Student: The target is a DUF695 domain-containing protein from Pseudoxanthomonas.

Target sequence: MTMLKSMLLAALLAVSPIAEQDQRTWAIAVAKHQALDRSVVYRYVQKFEPGFDKRAFPTRIDILWDYDSSFGMPSDDERDRMDVAENTFVPGVERDGSAALVYVETAEGRRQWSSYVRSEDEFMRRLNDALSSSEALPIHVESMSDPDWALHAEFLDGLKPQEQEESSK

Starting minibinder: ELKIRVFAFKPKSGKTDDDYEPIFEITPENLGNDEAQALEAIIKDFAEEYPESDDIDELIEKVKAAFKK

Predicted starting complex, target first:
Amino acid sequence: MTMLKSMLLAALLAVSPIAEQDQRTWAIAVAKHQALDRSVVYRYVQKFEPGFDKRAFPTRIDILWDYDSSFGMPSDDERDRMDVAENTFVPGVERDGSAALVYVETAEGRRQWSSYVRSEDEFMRRLNDALSSSEALPIHVESMSDPDWALHAEFLDGLKPQEQEESSK
Amino acid sequence: ELKIRVFAFKPKSGKTDDDYEPIFEITPENLGNDEAQALEAIIKDFAEEYPESDDIDELIEKVKAAFKK
Repeated sequence: MTMLKSMLLAALLAVSPIAEQDQRTWAIAVAKHQALDRSVVYRYVQKFEPGFDKRAFPTRIDILWDYDSSFGMPSDDERDRMDVAENTFVPGVERDGSAALVYVETAEGRRQWSSYVRSEDEFMRRLNDALSSSEALPIHVESMSDPDWALHAEFLDGLKPQEQEESSK
Repeated sequence: ELKIRVFAFKPKSGKTDDDYEPIFEITPENLGNDEAQALEAIIKDFAEEYPESDDIDELIEKVKAAFKK
């Protein structure tokens, strides 16, 4: 167990020029609508590297991409465009520890990227710089104060079992 | 190692805000974002077929098979 985990982390660090980005542990969760034929897929940071200080990142910025869909999920082509965009802007906004992408939600004709950032103005400057040579993207950007990381904490709490067999928080 | 955990929870009667219920979580230790993107794409394809399959074990096995390549 420990050796395999160490091997995976070492391989990620060997490929990435920014070691801190490779040291976050991501996870996937899926939820399903009880009445409608729809699902939501979450990709999120489950564990941060030791020493990461959430208090240094008091602002949450949401980037929202709207797409047409019959079932709430994007087409393969639209997903590819989203992945290219993410792979373009995330390194730019995260460079030097300026921001941390922590949450990606895909459902109901929308993908949301949520990042916690040190400074809204710096994030927007880096985002605009990263996307300056890209085609226009169908995104909207929203910013809000979230010093307690409520979005991320409430999401993680919502994934815990709520049955009588003890919620392990 | 890829750990897959199925959430067991009691559905709540409720409004649209409470209408989504977690069904499983995939928490491989030390998963990087690029690996998570790949897994997300696999799950998206299966989630589009989810109305035609109620078998969570089948979903999990398809995800494992696709992820291992």

Every structure and outcome here is computed, with no lab measurement behind it.

True or false: binder changes Ala8→Lys, Gly32→Val and Leu39→Lys would outperform the reference, our best design so far. That is currently the start, which has no reliable pose to show contacts.

Tutor: False, the mutant is predicted to underperform. It has no reliable pose either, so contacts cannot explain why.

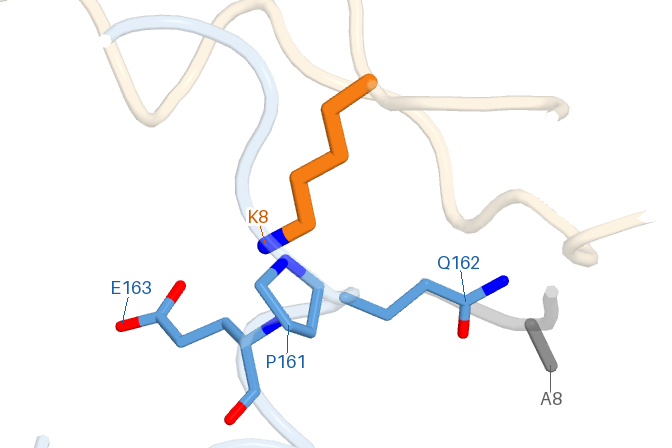
Ala8→Lys near target Pro161, Gln162 and Glu163, with old side chains gray, new ones orange and target residues blue. In every panel, a dashed line is a polar contact in that particular model; only those that persist from model to model count as bonds in the text.

Student: Do Phe7→Tyr, Glu21→Asn and Asn33→Lys leave binding better or worse?

Tutor: Neither; predicted binding is about equal, and the placement remains uncertain.

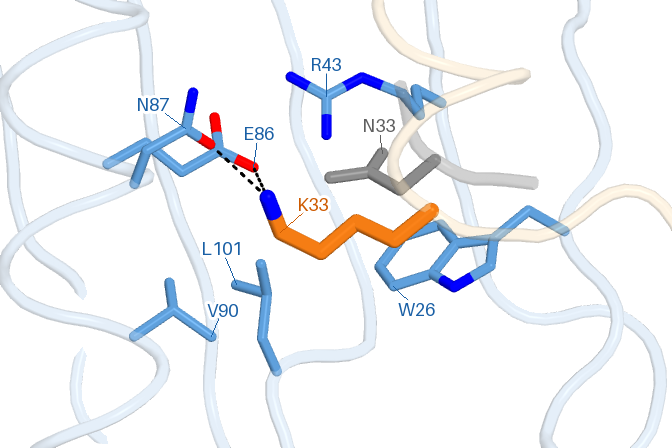
Asn33→Lys near target Trp26, Arg43, Glu86 and Asn87.

Student: I wonder whether loop change Phe9→Met with helix change Glu40→Lys makes a weaker binder.

Tutor: Yes, a weaker one in the prediction, again without a dependable pose to interpret.

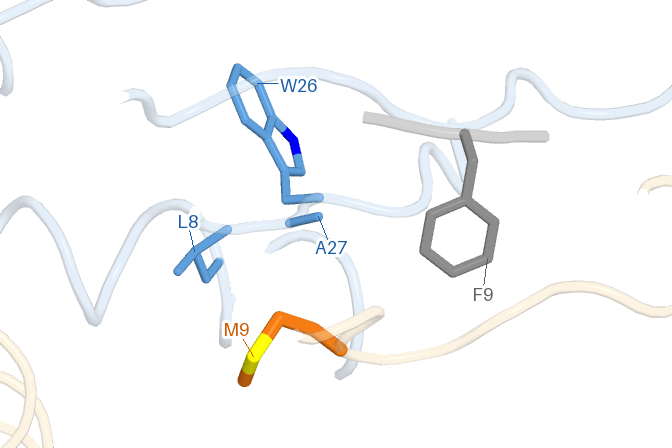
Phe9→Met near target Leu8, Trp26 and Ala27.

Student: Tell me what Phe7→Ala, Tyr20→Glu and Asp45→Pro do to affinity.

Tutor: They lower predicted affinity. The pose stays unresolved, though removing two aromatic rings and putting proline in a helix could hurt the fold.

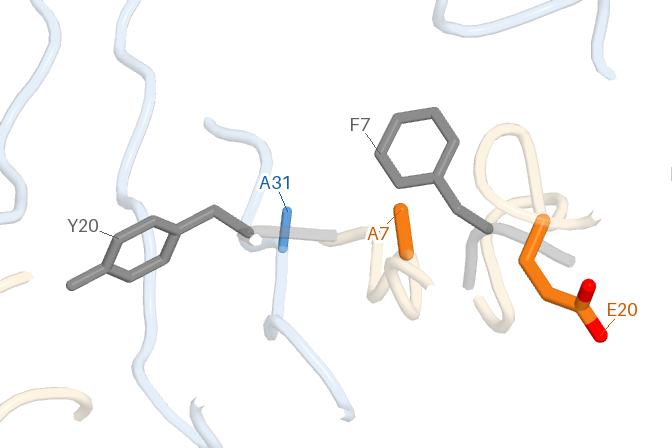
Tyr20→Glu and Phe7→Ala, with target Ala31.

Student: Does Thr16→Leu in a loop, with Ala47→Phe and Glu48→Lys in the helix, weaken binding?

Tutor: No, it strengthens predicted binding, and this becomes the reference. A credible pose emerges: Leu16 rests against target Tyr42 and Phe155, Phe47 lies on target Val30, Lys32 and Ser39, and Lys48 forms a salt bridge with target Asp76. Added hydrophobic contact and complementary charge plausibly help, but their shares are unknown.

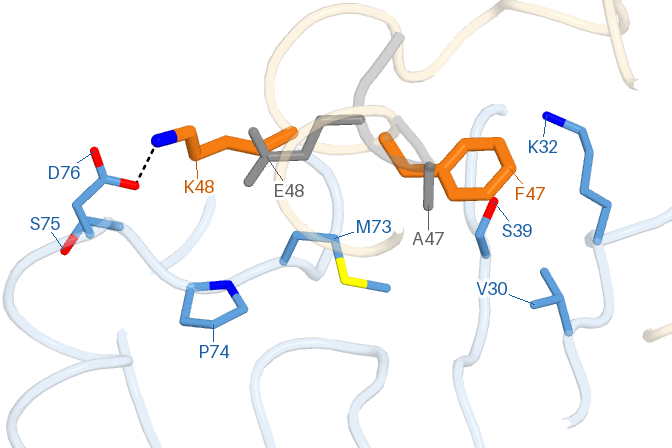
Ala47→Phe and Glu48→Lys near target Val30, Lys32, Ser39 and Asp76.

Student: True or false: Leu16→Asn, at the residue touching target Tyr42 and Phe155, would outperform the reference.

Tutor: False, it is expected to underperform, and the pose becomes uncertain. This lone change shows that position 16 matters, probably because a polar amide suits those aromatic rings less than leucine does.

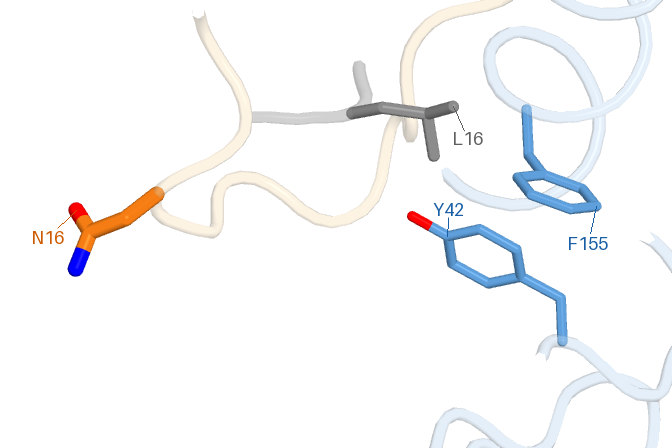
Leu16→Asn near target Tyr42 and Phe155.

Student: Binder strand residue Glu21 shares a backbone hydrogen bond with target Lys32. Is Glu21→Asp better or worse?

Tutor: Better, by prediction, so Asp21 is carried forward. It keeps that bond and also touches and hydrogen-bonds to target Gln34. The shorter side chain seems to place the same charge more usefully.

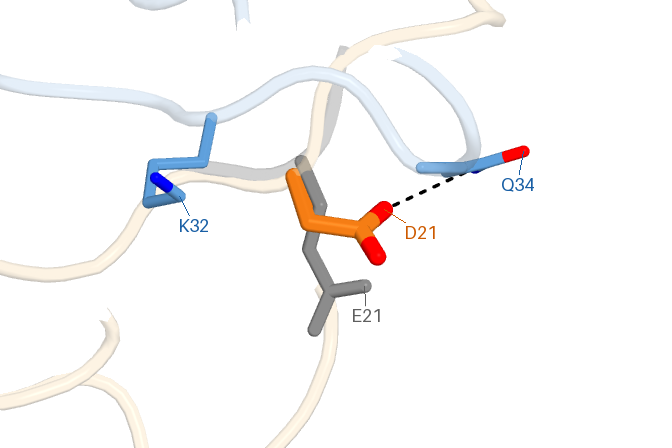
Glu21→Asp near target Lys32 and Gln34.

Student: Might Pro22→Arg, Ile26→Val and Ile43→Val make a weaker binder? These positions touch, respectively, target Leu159, Ile28, and Val30 with Val41.

Tutor: Yes, a far weaker one as modelled, with no trustworthy pose. Adding charge beside a leucine while trimming two hydrophobic contacts may be responsible, but no change is isolated.

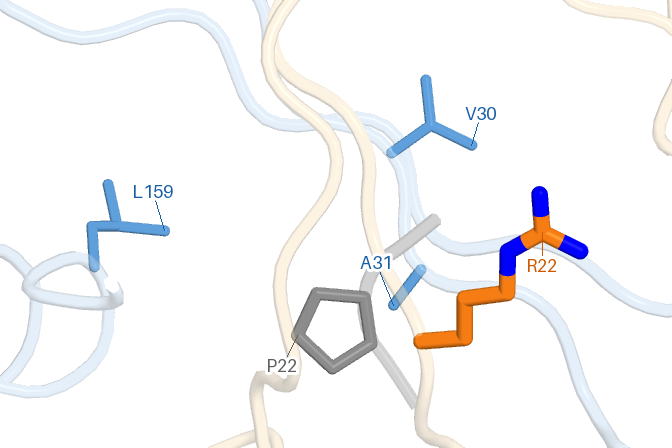
Pro22→Arg near target Val30, Ala31 and Leu159.

Student: What do Phe7→Met, Phe9→Ile and Lys15→Met do to affinity? Phe7 touches target Leu159, Phe9 has no lasting contact, and Lys15 touches target Glu154.

Tutor: They lower computed affinity. Met7 retains target Leu159, Ile9 stays unengaged, and Met15 reaches target Leu151, Glu154 and Phe155. Those extra contacts leave the decline unexplained.

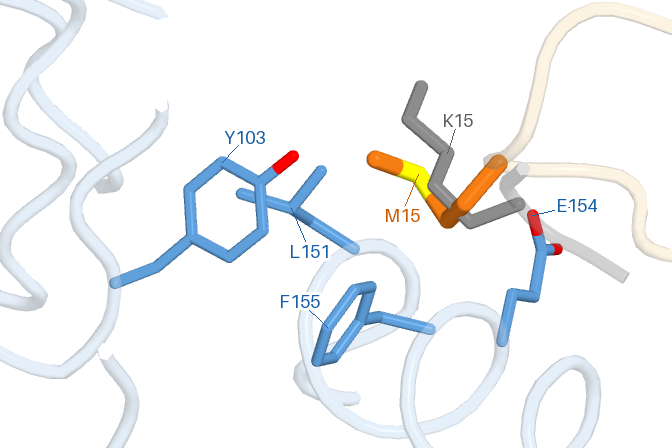
Lys15→Met near target Leu151, Glu154 and Phe155.

Student: Do Pro22→Leu, Leu31→Tyr and Phe47→Ala weaken binding? Pro22 meets target Leu159, Leu31 packs and pairs backbones with target Trp26, and Phe47 covers target Val30, Lys32 and Ser39.

Tutor: Yes, predicted binding falls sharply, and the pose is no longer dependable. Losing the ring at 47 plausibly uncovers a hydrophobic patch, though either other change could contribute.

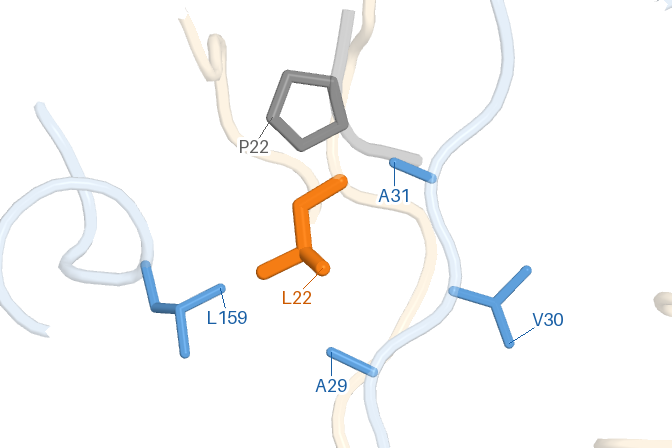
Pro22→Leu near target Ala29, Val30, Ala31 and Leu159.

Student: True or false: Lys15→Val with Ile23→Tyr would outperform the reference. Lys15 touches target Glu154; Ile23 pairs backbones with target Val30 and contacts it and Lys32.

Tutor: False, it is predicted to underperform badly, with no clear placement. Tyrosine may be too bulky where the binder and target strands meet.

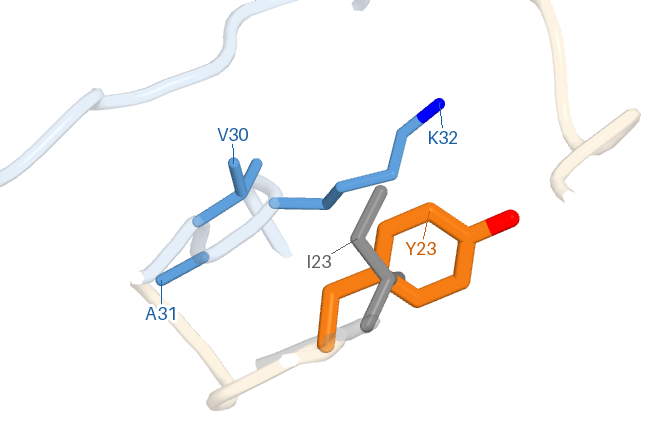
Ile23→Tyr near target Val30, Ala31 and Lys32.

Student: Phe7 sits on target Leu159 and Glu52 on target Asp37. Do Phe7→Tyr and Glu52→Met leave binding better or worse?

Tutor: Much worse, in the prediction. Both contacts persist, and Tyr7 adds a hydrogen bond to target Leu159's backbone and contact with target Pro161. However, binder Pro51 loses its backbone hydrogen bond to target Lys32. A disturbed loop there might outweigh the gains.

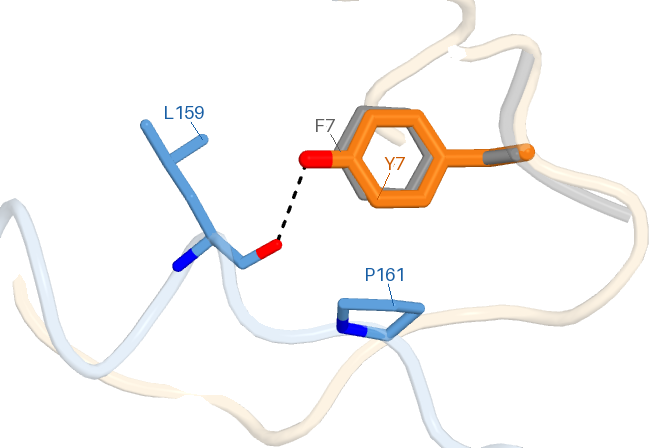
Phe7→Tyr near target Leu159 and Pro161.

Student: I wonder if Leu16→Met, Ile23→Tyr and Glu40→Gln make a weaker binder. Leu16 touches target Tyr42 and Phe155, Ile23 touches target Val30 and Lys32, and Glu40 forms a salt bridge with target Arg43.

Tutor: Yes, far weaker as computed, and without a reliable pose. Tyr23 again accompanies a steep drop, but neutral Gln40 also cannot form that salt bridge.

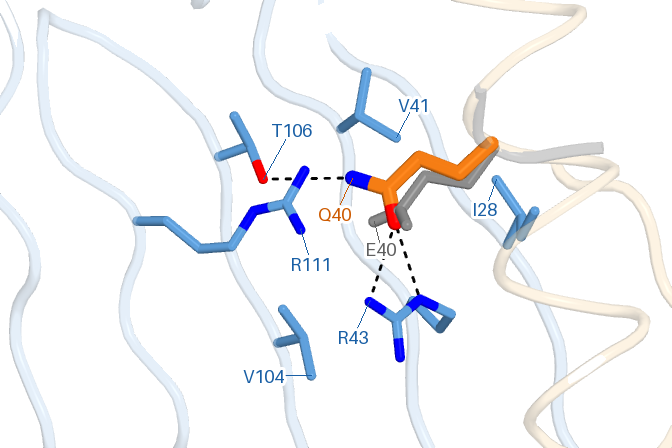
Glu40→Gln near target Arg43 and Arg111.

Student: What do Lys15→Val and Lys44→Val do to affinity? Lys15 touches target Glu154. Helix residue Lys44 lies against target Val41, Met73, Arg79 and Thr106, close to target Arg111.

Tutor: They raise predicted affinity greatly, giving a new reference. Val15 makes no lasting contact, while Val44 keeps the packing and adds target Pro74. Binder Glu40 gains a salt bridge with target Arg111, and binder Gln37 and Ala41 reach target Asp83 and Arg79, although Pro22 and Ala36 lose their target contacts. Removing positive charge from a partly hydrophobic site flanked by arginines is the likely benefit, but Val44 is not tested alone. Val15's presence here also casts more suspicion on Tyr23 earlier.

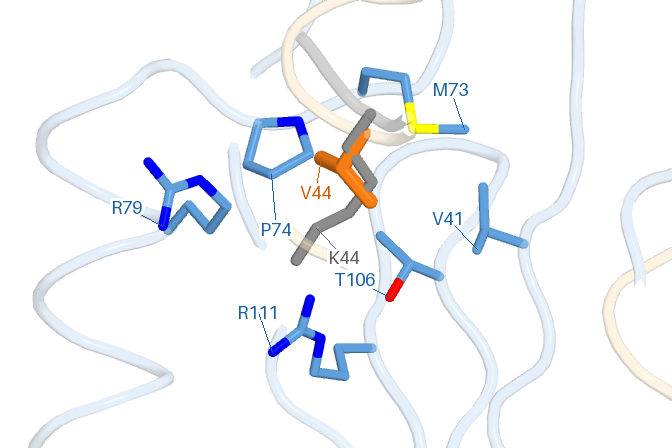
Lys44→Val near target Val41, Met73, Pro74, Arg79 and Arg111.

Student: Do Pro11→Met, Ile23→Met and Phe47→Gln weaken binding? Pro11 has no regular partner, Ile23 touches target Val30 and Lys32, and Phe47 touches target Val30 and Ser39.

Tutor: Yes, they are predicted to. Met11 grazes target Gln162, and Met23 keeps its contacts and adds target Ala31. Gln47 hydrogen-bonds to target Ser39 and touches Met73 but leaves Val30, perhaps a poor trade for hydrophobic cover.

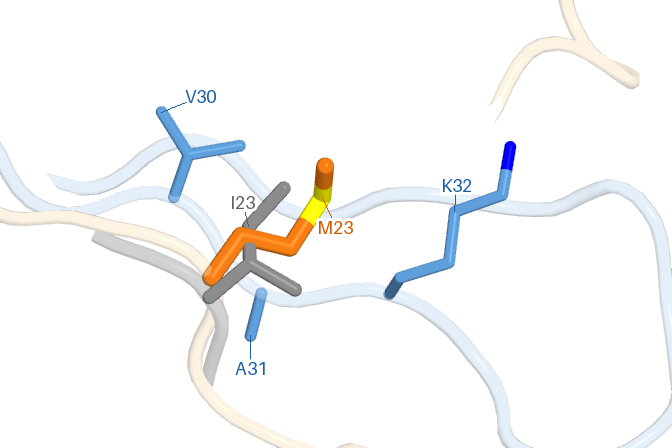
Ile23→Met near target Val30, Ala31 and Lys32.

Student: True or false: Pro11→Glu, Ile26→Val and Pro28→Ala would outperform the reference. Pro11 is unengaged, Ile26 packs and pairs backbones with target Ile28, and Pro28 brushes target Thr25 and Trp26.

Tutor: True, the prediction improves, and all three are kept. Glu11 stays unengaged, Val26 retains only the backbone bond, and Ala28 skims target Thr25. Binder Ala36 regains target Ile28, but binder Glu25 and Thr27 lose target Gln46, and binder Glu29 loses its bond to target Thr25. The contacts do not readily explain the gain.

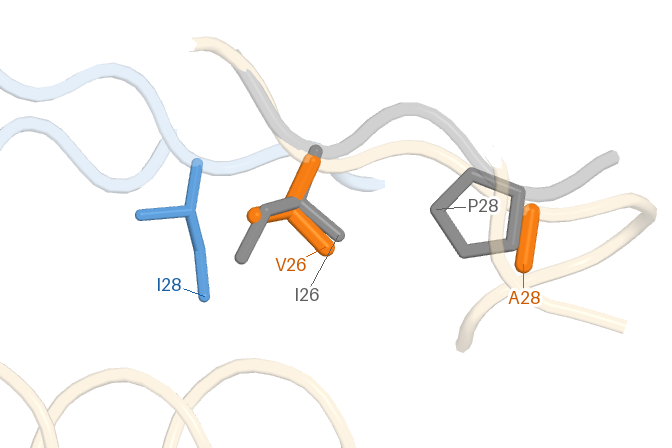
Ile26→Val and Pro28→Ala, with target Ile28.

Student: Are Gly32→Phe, Ile43→Trp and Phe47→Ile better or worse? Gly32 grazes target Arg24 and Trp26, Ile43 touches target Val30 and Val41, and Phe47 touches target Val30 and Ser39.

Tutor: Far worse, as modelled. Phe32 only brushes target Trp26, Trp43 keeps both valines, and Ile47 swaps target Val30 for Met73. The binder shifts: Lys48 gains target contacts, but Leu16 loses target Phe155, and Arg5 loses target Leu159 and Pro161. Tryptophan's bulk may be displacing the helix.

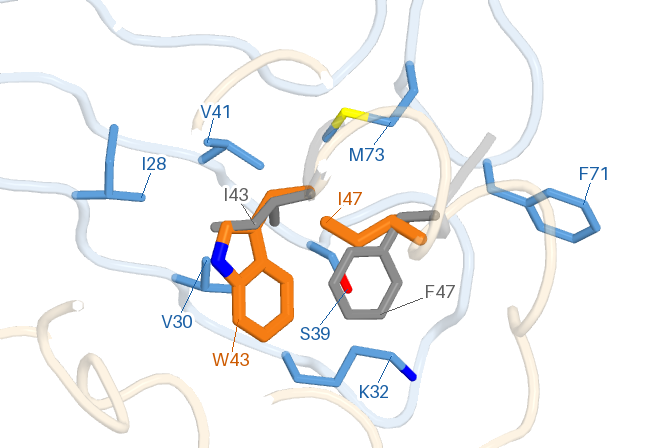
Phe47→Ile and Ile43→Trp near target Val30, Ser39, Val41 and Met73.

Student: Might Glu49→Lys, at a helix position with no consistent target contact, make a weaker binder?

Tutor: Not weaker, just about equivalent in the prediction, so the reference stays. Lys49 also finds no partner, which probably explains the tolerance. A few other contacts lapse without evident cost, including binder Asp45's salt bridge with target Arg79.

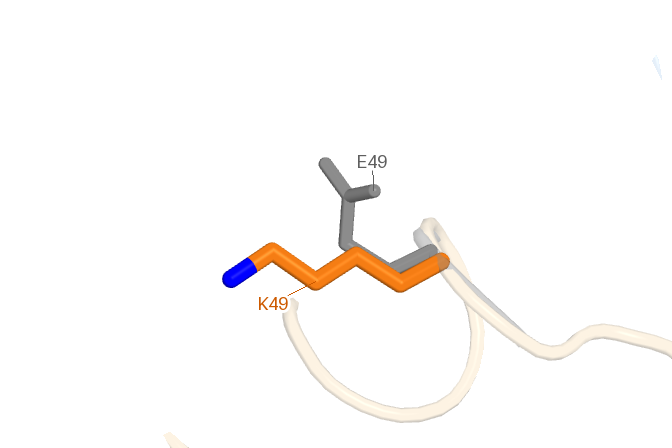
Glu49→Lys, with no target residue near enough to draw.

Student: What do Asp17→Arg, Asn33→Pro and Glu52→Ala do to affinity? Asp17 is unengaged, Asn33 touches target Trp26 and hydrogen-bonds to target Arg43 and Glu86, and Glu52 touches target Asp37.

Tutor: They leave predicted affinity about unchanged and are not kept. Arg17 forms salt bridges with target Glu105 and Glu108, Pro33 keeps target Trp26 but loses both hydrogen bonds, and Ala52 retains its contact. Gains and losses may cancel.

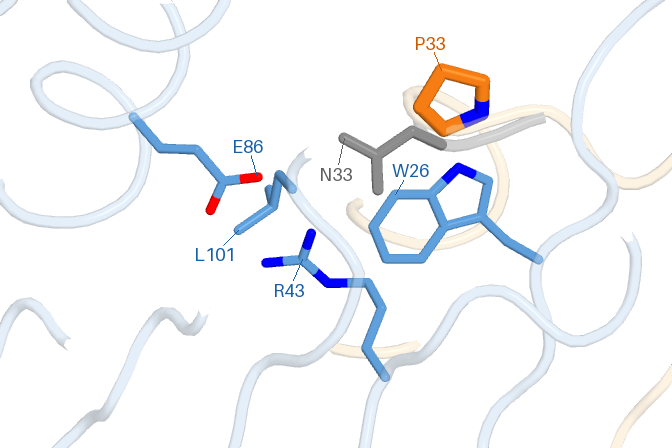
Asn33→Pro near target Trp26, Arg43 and Glu86.

Student: Which design is best overall?

Tutor: The reference carrying Glu11, Val15, Leu16, Asp21, Val26, Ala28, Val44, Phe47 and Lys48. It has a confident modelled interface and is predicted to bind far better than the start.

Final sequence: ELKIRVFAFKEKSGVLDDDYDPIFEVTAENLGNDEAQALEAIIVDFFKEYPESDDIDELIEKVKAAFKK

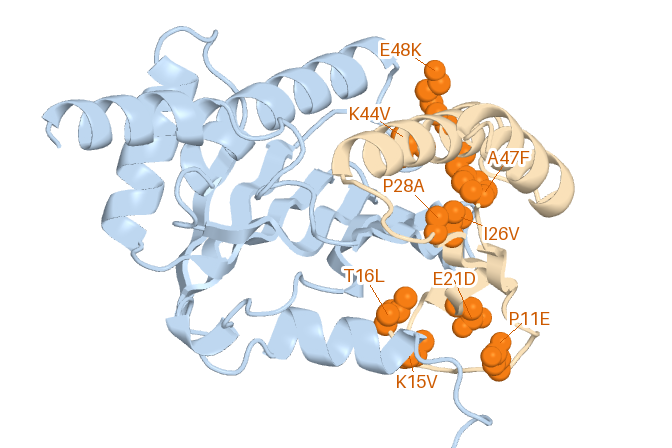
The final complex, with the target pale blue, the binder pale orange and side chains differing from the start as orange spheres.

Student: What does this target want from a binder?

Tutor: The predictions favor a strand that pairs with the target's backbone: binder Asp21 with target Lys32, Ile23 and Phe24 with target Val30, and Val26 with target Ile28. Beside it, binder Tyr20 lies across target residues 31–33 and 38–40.

They also favor well-sized hydrophobic side chains: Leu16 against target Tyr42 and Phe155, and Ile43, Val44 and Phe47 over the patch formed by target Val30, Val41 and Met73. Complementary charges border that patch, with binder Glu40 meeting target Arg43 and Arg111, and binder Lys48 meeting target Asp76.

Single changes support leucine over asparagine at binder position 16 and aspartate over glutamate at 21, and suggest that 49 tolerates either charge. Less certainly, since these come from combined changes, the predictions advise against positive charge at 44, bulky rings at 23 or 43, losing the acid at 40, and replacing Pro22 or Phe47.